The binder covered a patch of the N-terminal domain of the bacterial transcription factor NusA, made up of neighbouring strands and their adjoining loops. Exposed leucine, histidine and tryptophan side chains lay there among many acidic residues. All structures and binding outcomes described here were computed, and none was measured.

Target sequence: MNIDMAALHAIEADKGITVDVVVETIKSALLTAYRHTEGHEPDARIDIDRKTGVVKVIARQTDADGNLLHEWDDTPEGFGRIAATTARQVILQRLRDAENEKTYGEFAAHEATSSPE

Starting antibody Fv: VH: DVQLQESGPSLVKPSQTLSLTCSVTGDSQKSGPWSWIRKFPGNRLEYMGYVRRHKNTVYNPSLKSRISITRDTSKNQYYLDLNSVTTEDTATYYCANPMLDYWGQGTLVTVSA VL: DIVLTQSPATLSVTPGNSVSLSCRASQSKKSIHHWYQQKSHESPRLLIKATKILASGIPSRFSGSGSGTDFTLSINSVETEDFGMYFCQQSRVDGYTFGGGTKLEIK

Structure prediction before any mutation:
């Protein structure tokens, strides 16, 4: 049901992965998943509670001029399981990317003969 | 265009369940939230809650333990059930579309012994 | 949990004069504000959407303004058909609420 926010913050501390970037990647993937559900609204956003990891889909009602009039919770049934699975997959991929980038960055910084202090 | 009509009993006894139906014709929007609102004798409006597709609901916290809003998409109908009513639930009850710009004409429900 | 406080509770006015109705929100969180009119024995009618945008078919003597926690409905040169109740309403994802209303009546 919930994304493990404590795990995200722990990974940021240990591996230097920015939580904000991971969260936005998770939101993008979840929005794509939402758009494949029957009866999805065309104008929607993903809300992730940074304290609890609870995920909601927020549908938006705009007029013809683009003015926002109403918002409502349009979270599909069972979407929390999808969110938890998606978040885990995104986290694992970022961990793999961070290990590769860290190794390459160490070689690149060493070759440049400048050592950041 | 969109027309809404509330129906149900006009008199309910205390401790009973108030049950109302909203019938929608000229339906142009099925996916958004459909609302119930009530107006008390002192002219105060109270937003009660909404239901949308797949039974997603949001309720006014003051009513959360007593309210149920459901739908039957095949009949294009929306329902309000309010449990354990008291005389303080005497009001005119309205249903409204997702934009809150089309309202039913309202139905007065009196709760008395 | 946003509480909308409308003032005054009753406003007496002679037709032809102009009035302003106040709506104060308890919090300045991102919410969308609307105004409704309700005449006796009628359903509420949307007047102003998103603070300042006239709803379809609403006369230009009505206008809305505001930001943050303070919102105002103005009626320039009140006409006899304008008497009735006026409600502000806010929309947020976690719930919608109405203000307590202002009764506009003939002086």
């Amino acid at each position: 049901m919930n994304i493990d926010m404590a795990a995200l913050h722990a990974i940021e501390a240990d591996k230097g992965i920015t939580v904000d970037v991971v969260v936005e990647t998770i939101k993008s993937a979840l929005l794509t998943a939402y758009r494949h559900t029957e009866g999805h609204e065309p104008d929607a956003r993903i809300d992730i509670d940074r304290k609890t990891g609870v995920v909601k889909v927020i549908a938006r009602q705009t007029d013809a001029d683009g003015n926002l009039l109403h918002e409502w919770d349009d979270t599909p049934e069972g979407f929390g399981r999808i969110a938890a699975t998606t978040a885990r997959q995104v986290i694992l991929q970022r961990l793999r990317d961070a290990e590769n980038e860290k190794t390459y960055g160490e070689f690149a910084a060493h070759e440049a003969t400048s050592s950041p202090e | 265009d969109v027309q809404l009509q509330e129906s149900g009993p006009s008199l309910v006894k205390p401790s009973q369940t108030l049950s109302l139906t909203c019938s929608v014709t000229g339906d142009s929007q099925k996916s958004g939230p459909w609302s119930w609102i009530r107006k008390f004798p002192g002219n105060r409006l109270e937003y009660m809650g909404y239901v949308r597709r797949h039974k997603n609901t949001v309720y006014n916290p003051s009513l959360k333990s007593r309210i149920s809003i459901t739908r039957d998409t095949s009949k294009n109908q929306y329902y309000l059930d309010l449990n354990s009513v008291t005389t303080e639930d005497t009001a005119t009850y309205y249903c409204a579309n997702p934009m809150l710009d089309y309202w039913g004409q309202g139905t007065l429900v009196t709760v008395s012994a | 949990d946003i509480v909308l406080t409308q003032s005054p509770a009753t406003l007496s006015v002679t037709p032809g004069n102009s009035v302003s109705l106040s709506c104060r929100a308890s919090q300045s969180k991102k919410s969308i504000h609307h105004w409704y009119q309700q005449k006796s024995h009628e359903s509420p009618r949307l007047l102003i959407k998103a603070t300042k945008i006239l709803a379809s078919g609403i006369p230009s003597r009505f206008s809305g303004s505001g930001s943050g926690t303070d919102f105002t409905l103005s009626i320039n040169s009140v006409e006899t058909e304008d008497f009735g109740m006026y409600f502000c309403q806010q929309s947020r994802v976690d719930g919608y609420t109405f203000g307590g209303g202002t009764k506009l009546e003939i002086k």

Numbering runs sequentially along each chain rather than by an antibody scheme. Binder residues are labelled heavy or light, and unlabelled residues belong to the target.

In the starting model, the light chain and heavy CDR3 gathered around Leu69 and His70, while heavy CDR1 and CDR2 reached Glu41, Trp72 and Asp74. Each trial was built on and compared with the incumbent, the best design so far, and only improvements were retained.

## Trial 1

Following heavy L100M/light V93K, the binder was predicted to bind more weakly. Heavy Leu100 had rested against His70, and light Val93, in CDR3, against Ile58, Glu71 and Asp73. Lysine might seem suited to those acidic neighbours, but the variant could not be placed reliably on the target, leaving the cause unresolved.

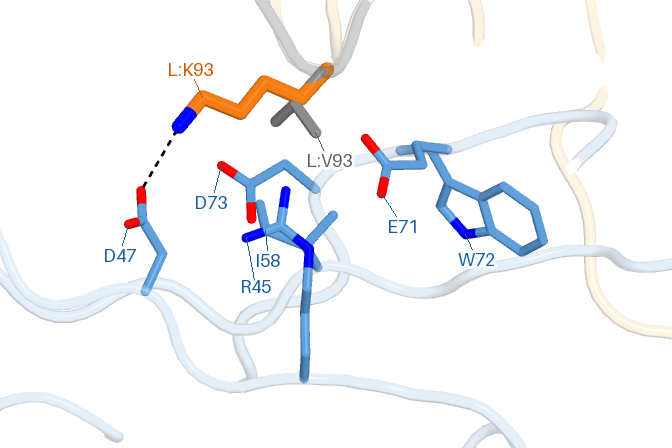
Light V93K near Ile58, Glu71 and Asp73, with the old side chain gray, the new one orange and target residues blue. Here and below, any dashes link polar atoms that lie close in one sampled model; a bond that most other predictions lack is treated as absent in the text.

## Trial 2

The heavy M99V/light S91Y variant was thought to be less able to bind. Heavy Met99, in CDR3, had lain against Gln61 and Leu69, with its backbone hydrogen-bonded to His70. Light Ser91, also in CDR3, had hydrogen-bonded to the same histidine. No dependable pose emerged, although valine's shorter reach and tyrosine's bulk were both plausible liabilities.

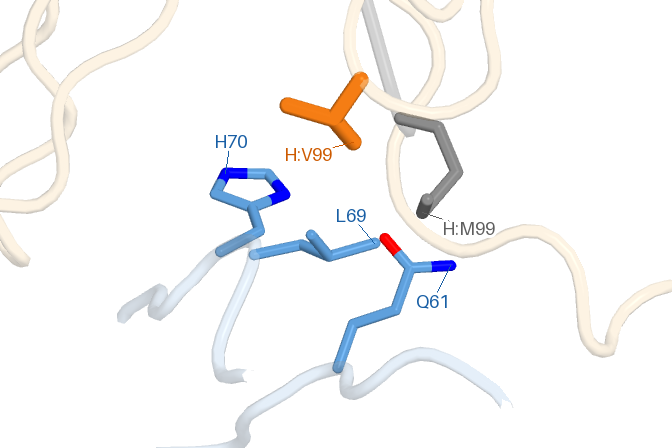
Heavy M99V beside Gln61, Leu69 and His70.

## Trial 3

Heavy P33L/M99Q was likely on par with the incumbent. In CDR1, heavy Leu33 took over proline's contact with Trp72. Heavy Gln99 still met Gln61 but gave up the Leu69 packing and the backbone bond to His70, suggesting that these contacts of methionine were dispensable in this combination.

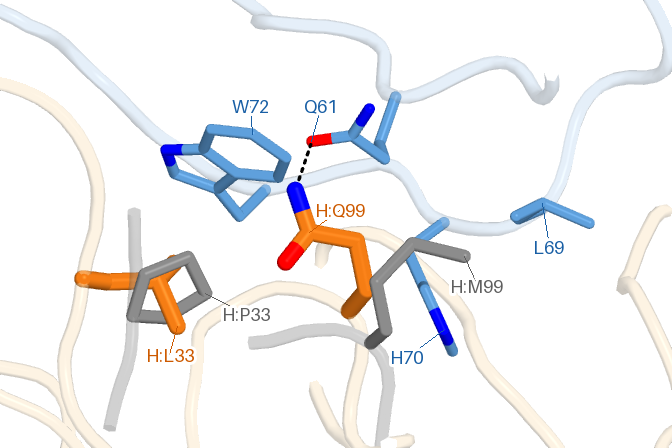
Heavy P33L/M99Q with Gln61, Leu69, His70 and Trp72.

## Trial 4

Heavy S31Q/light S91Y amounted to a predicted downgrade. Heavy Ser31, in CDR1, had hydrogen-bonded to Glu41, and the variant's position on the target was uncertain. Light S91Y had now appeared in two such variants, hinting that an aromatic ring did not fit beside His70 at this position, though it was never tested alone.

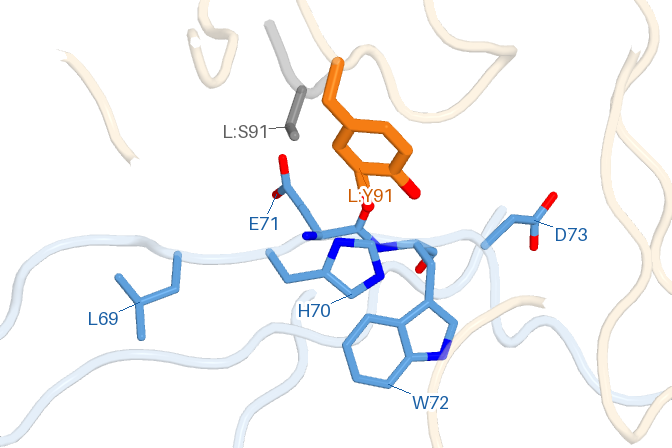
Light S91Y and the target stretch from Leu69 to Asp73.

## Trial 5

The heavy P33T/light Y96D change was computed to be about neutral for binding. Heavy Thr33 left Trp72 and only grazed His70. In CDR3, light Asp96 lost tyrosine's hydrogen bond to the Glu71 backbone and found no lasting partner. Heavy Arg52 stopped packing against Asp74, while heavy His54 gained contact with Pro76, so the losses may have been offset.

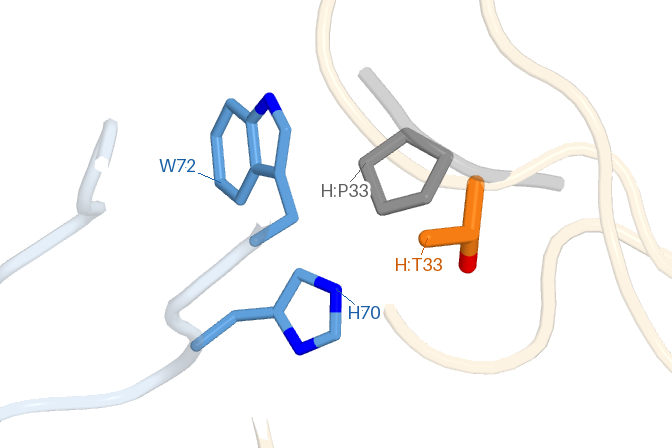
Heavy P33T near His70 and Trp72.

## Trial 6

The heavy S31R/P33F/R52Y/N56A substitutions were predicted to leave affinity about unchanged. Heavy Arg31 lost serine's bond to Glu41, and heavy Ala56 lost asparagine's bond to the Thr75 backbone. Heavy Phe33 spanned His70 and Trp72. In CDR2, heavy Tyr52 exchanged a salt bridge with Asp74 for packing against Trp72 and Asp74 and a hydrogen bond to Glu41. Heavy Arg53 now paired with Asp74, so the acidic residues apparently just changed partners.

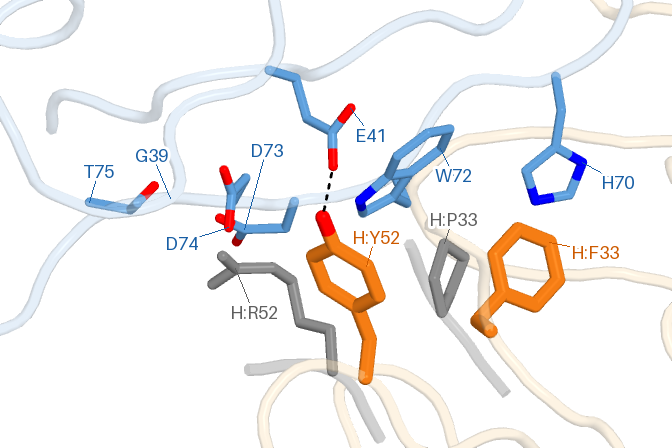
Heavy P33F/R52Y with Glu41, His70, Trp72 and Asp74.

## Trial 7

Following heavy H54R/light Y96F, the binder was predicted to bind far more strongly, and this design became the incumbent. In CDR2, heavy His54 had only brushed Glu38. Arginine formed a salt bridge with Asp74, lay against Pro76, and hydrogen-bonded to Thr37 and the backbones of Glu38 and Asp74. A long, positively charged hydrogen-bond donor plausibly suited these oxygen-rich loops.

Light Phe96 traded tyrosine's bond to the Glu71 backbone for packing against His70. Heavy Arg52 moved from Asp74 to Gln61, and heavy Tyr50 came against His70. The arginine's contacts were the more striking, but the two mutations' contributions were not separated.

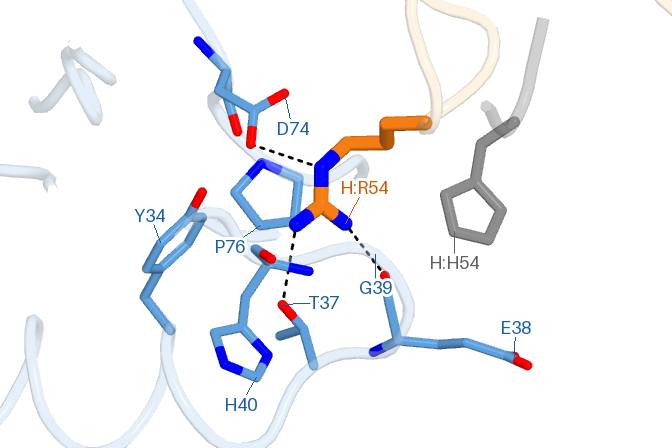
Heavy H54R among Thr37, Glu38, Asp74 and Pro76, with the old binder laid onto the new pose.

## Trial 8

The heavy S31N/M99L variant was expected to bind less well than the new incumbent. Heavy Asn31 bonded to Asp74 and the Gly39 backbone instead of Glu41. Heavy Leu99 kept Leu69 but exchanged His70 for Gln61. Heavy Tyr50 also left His70, and heavy Gly32 and Arg52 lost their bonds to Gln61, so a wider rearrangement may have been responsible.

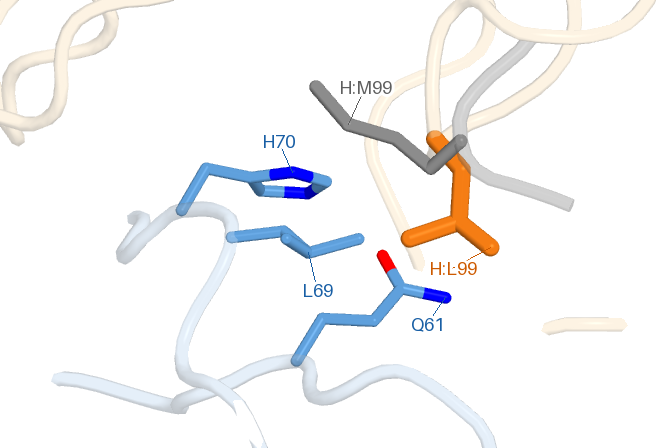
Heavy M99L beside Gln61, Leu69 and His70.

## Trial 9

Light I32Y/F96A was likely a poorer binder than the incumbent. In CDR1, light Tyr32 preserved isoleucine's contacts with Leu68, Leu69 and His70 and added Glu71. Light Ala96 no longer reached His70, and light Arg92 lost its backbone bond to that residue. A looser hold on the histidine was one possible explanation.

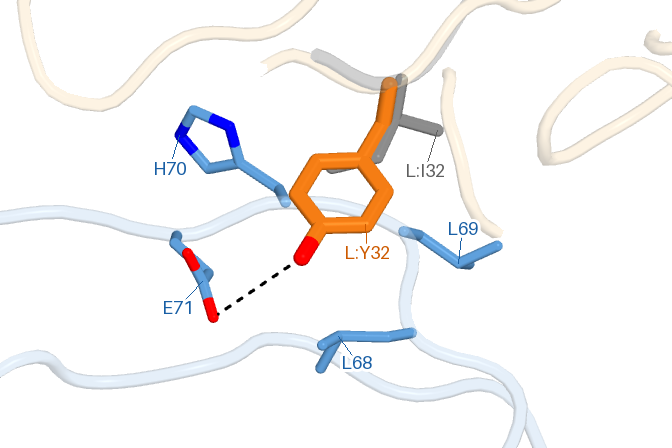
Light I32Y against Leu68, Leu69, His70 and Glu71.

## Trial 10

Heavy Y50L/light K49N was modelled as a downgrade to binding. In CDR2, heavy Leu50 lost the aromatic ring's contact with His70. Light Asn49, a framework residue, remained against Leu69 but, being short and uncharged, could not replace lysine's salt bridge with Asp63. Either loss could have mattered, as could the heavy-chain hydrogen bonds to Glu41 and Gln61 that also disappeared.

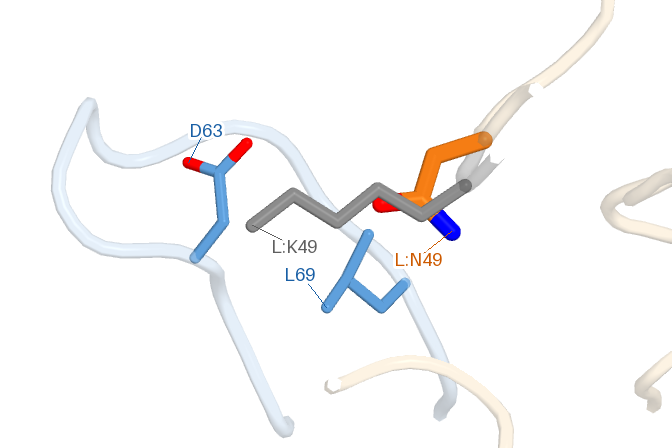
Light K49N near Asp63 and Leu69.

## Trial 11

The heavy S31F/G32S change was predicted to make little difference to binding. Heavy Phe31 had no persistent target contact, but heavy Ser32 took over the hydrogen bond to Glu41, in place of glycine's backbone bond to Gln61. The glutamate thus seemed to accept a hydroxyl from either CDR1 position.

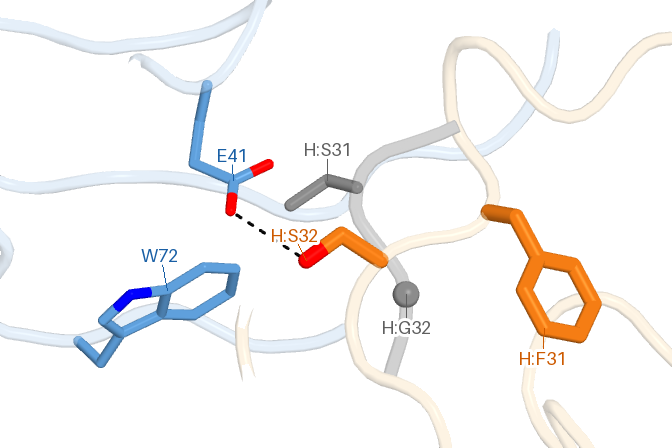
Heavy S31F/G32S with Glu41 and Trp72, the old binder overlaid on the new pose.

## Trial 12

The light I32G/R92K substitutions reduced the computed affinity. Without a side chain, light Gly32 scarcely met Leu68 and Leu69, probably leaving their hydrophobic surface poorly covered. In CDR3, light Lys92 kept arginine's charge but not its backbone bond to His70. The salt bridge from light Lys30 to Glu71 was also lost.

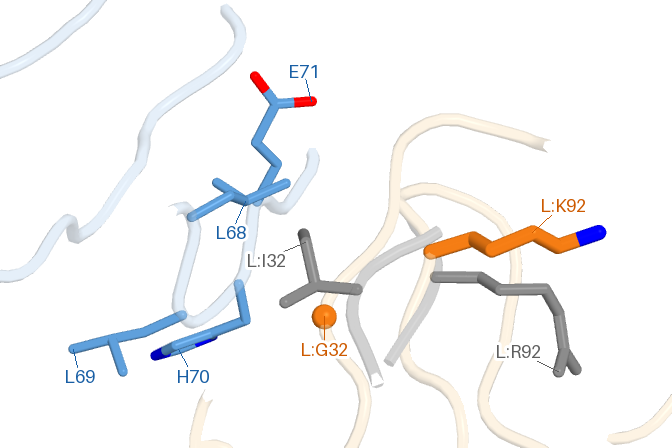
Light I32G/R92K along Leu68, Leu69, His70 and Glu71.

## Trial 13

Following heavy R53H/light H34M, weaker binding was predicted. Heavy Arg53, in CDR2, had formed a salt bridge with Glu41 and a hydrogen bond to the His40 backbone, whereas the shorter, largely neutral histidine merely rested on Gly39. In CDR1, light Met34 lost histidine's bond to the Leu69 backbone and most of its packing there. Each mutation removed a polar anchor, and either could explain the decline.

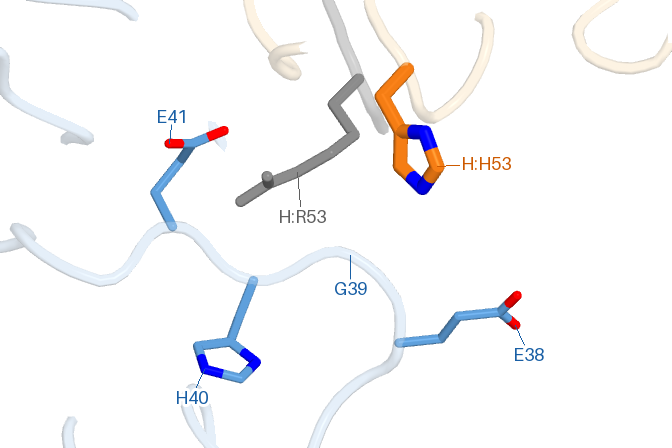
Heavy R53H beside the target loop from Glu38 to Glu41.

## Trial 14

The heavy R52I/L100I/light K30W/R92F variant was thought to be better able to bind, and it replaced the incumbent. Heavy Ile52 stayed against Trp72 while shedding arginine's hydrogen bonds to Gln61 and His70. Heavy Ile100 settled against Gln61, which leucine had only skimmed.

In CDR1, light Lys30 had paired with Glu71 but also sat near the like-charged Arg45. Tryptophan removed both interactions and covered Leu68 and Glu71. Light Phe92 lost the backbone bond to His70 and made only marginal contact. Added hydrophobic packing and reduced repulsion may have outweighed the lost polar bonds, though no single mutation could be credited.

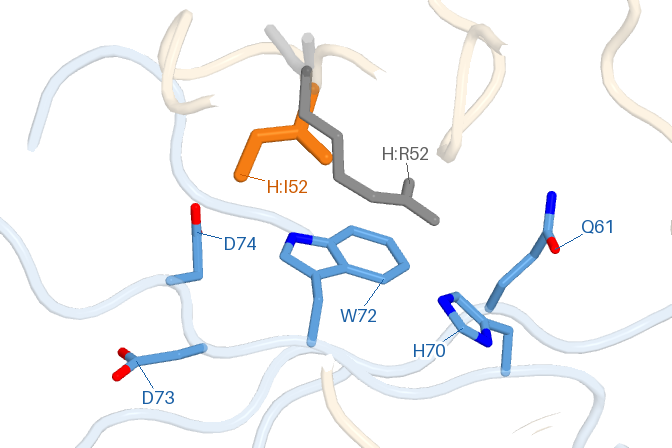
Heavy R52I with Gln61, His70 and Trp72.

## Trial 15

Light I53V/G95I was likely a poorer binder than the incumbent. In CDR2, the shorter light Val53 all but lost contact with Asn67, while light Ile95, in CDR3, touched His70 as faintly as glycine had. Light Trp30 left Leu68 and heavy Ile100 left Gln61. Packing was gained elsewhere, so the contacts explained the result only partly.

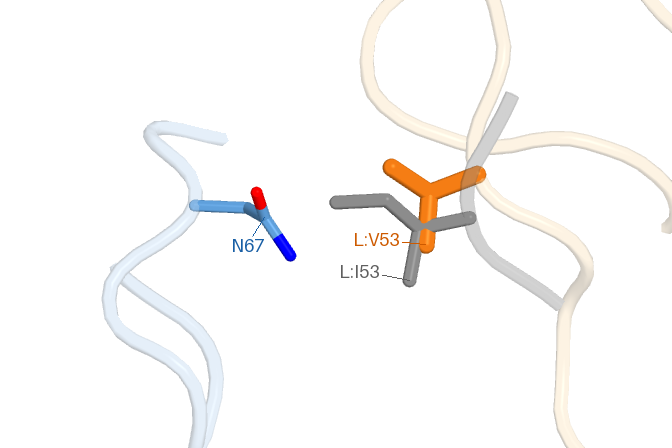
Light I53V next to Asn67.

## What the predictions favored

The best design came from trial 14 and carried heavy R52I/H54R/L100I and light K30W/R92F/Y96F. It was predicted to bind far better than the start, with moderate confidence in the modelled interface.

Final sequences: VH: DVQLQESGPSLVKPSQTLSLTCSVTGDSQKSGPWSWIRKFPGNRLEYMGYVIRRKNTVYNPSLKSRISITRDTSKNQYYLDLNSVTTEDTATYYCANPMIDYWGQGTLVTVSA VL: DIVLTQSPATLSVTPGNSVSLSCRASQSKWSIHHWYQQKSHESPRLLIKATKILASGIPSRFSGSGSGTDFTLSINSVETEDFGMYFCQQSFVDGFTFGGGTKLEIK

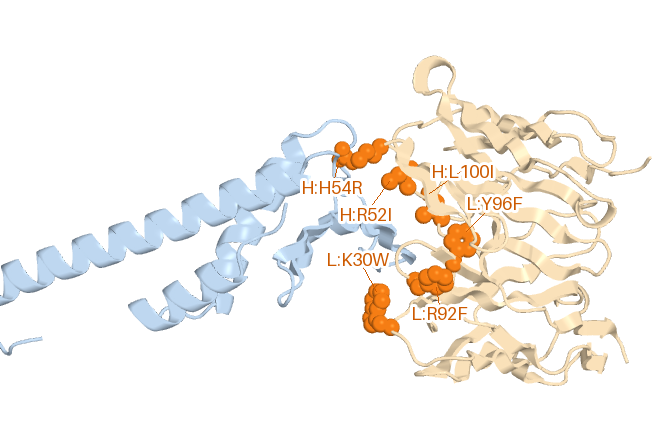
The final complex, with the target pale blue, the binder pale orange and side chains that differ from the start as orange spheres.

Because mutations were always combined, preferences at individual positions remained inferences. The predictions favored long, positive side chains facing the acidic loops: heavy Arg54 at Asp74, heavy Arg53 at Glu41 and light Lys49 at Asp63. Along the stretch from Asn67 to Trp72 they favored hydrophobic cover from light Trp30, Ile32 and Ile53 and heavy Ile52 and Met99, with heavy Ile100 against nearby Gln61. Hydrogen bonds from light His34, light Ser91 and heavy Tyr50 held the Leu69 backbone and His70.

Heavy position 33 tolerated varied side chains, and heavy Ser31 appeared replaceable when another residue bonded to Glu41. The combinations to avoid, on these predictions, were those that put tyrosine at light 91, stripped the side chain from light 32, or removed the positive charge at heavy 53 or light 49.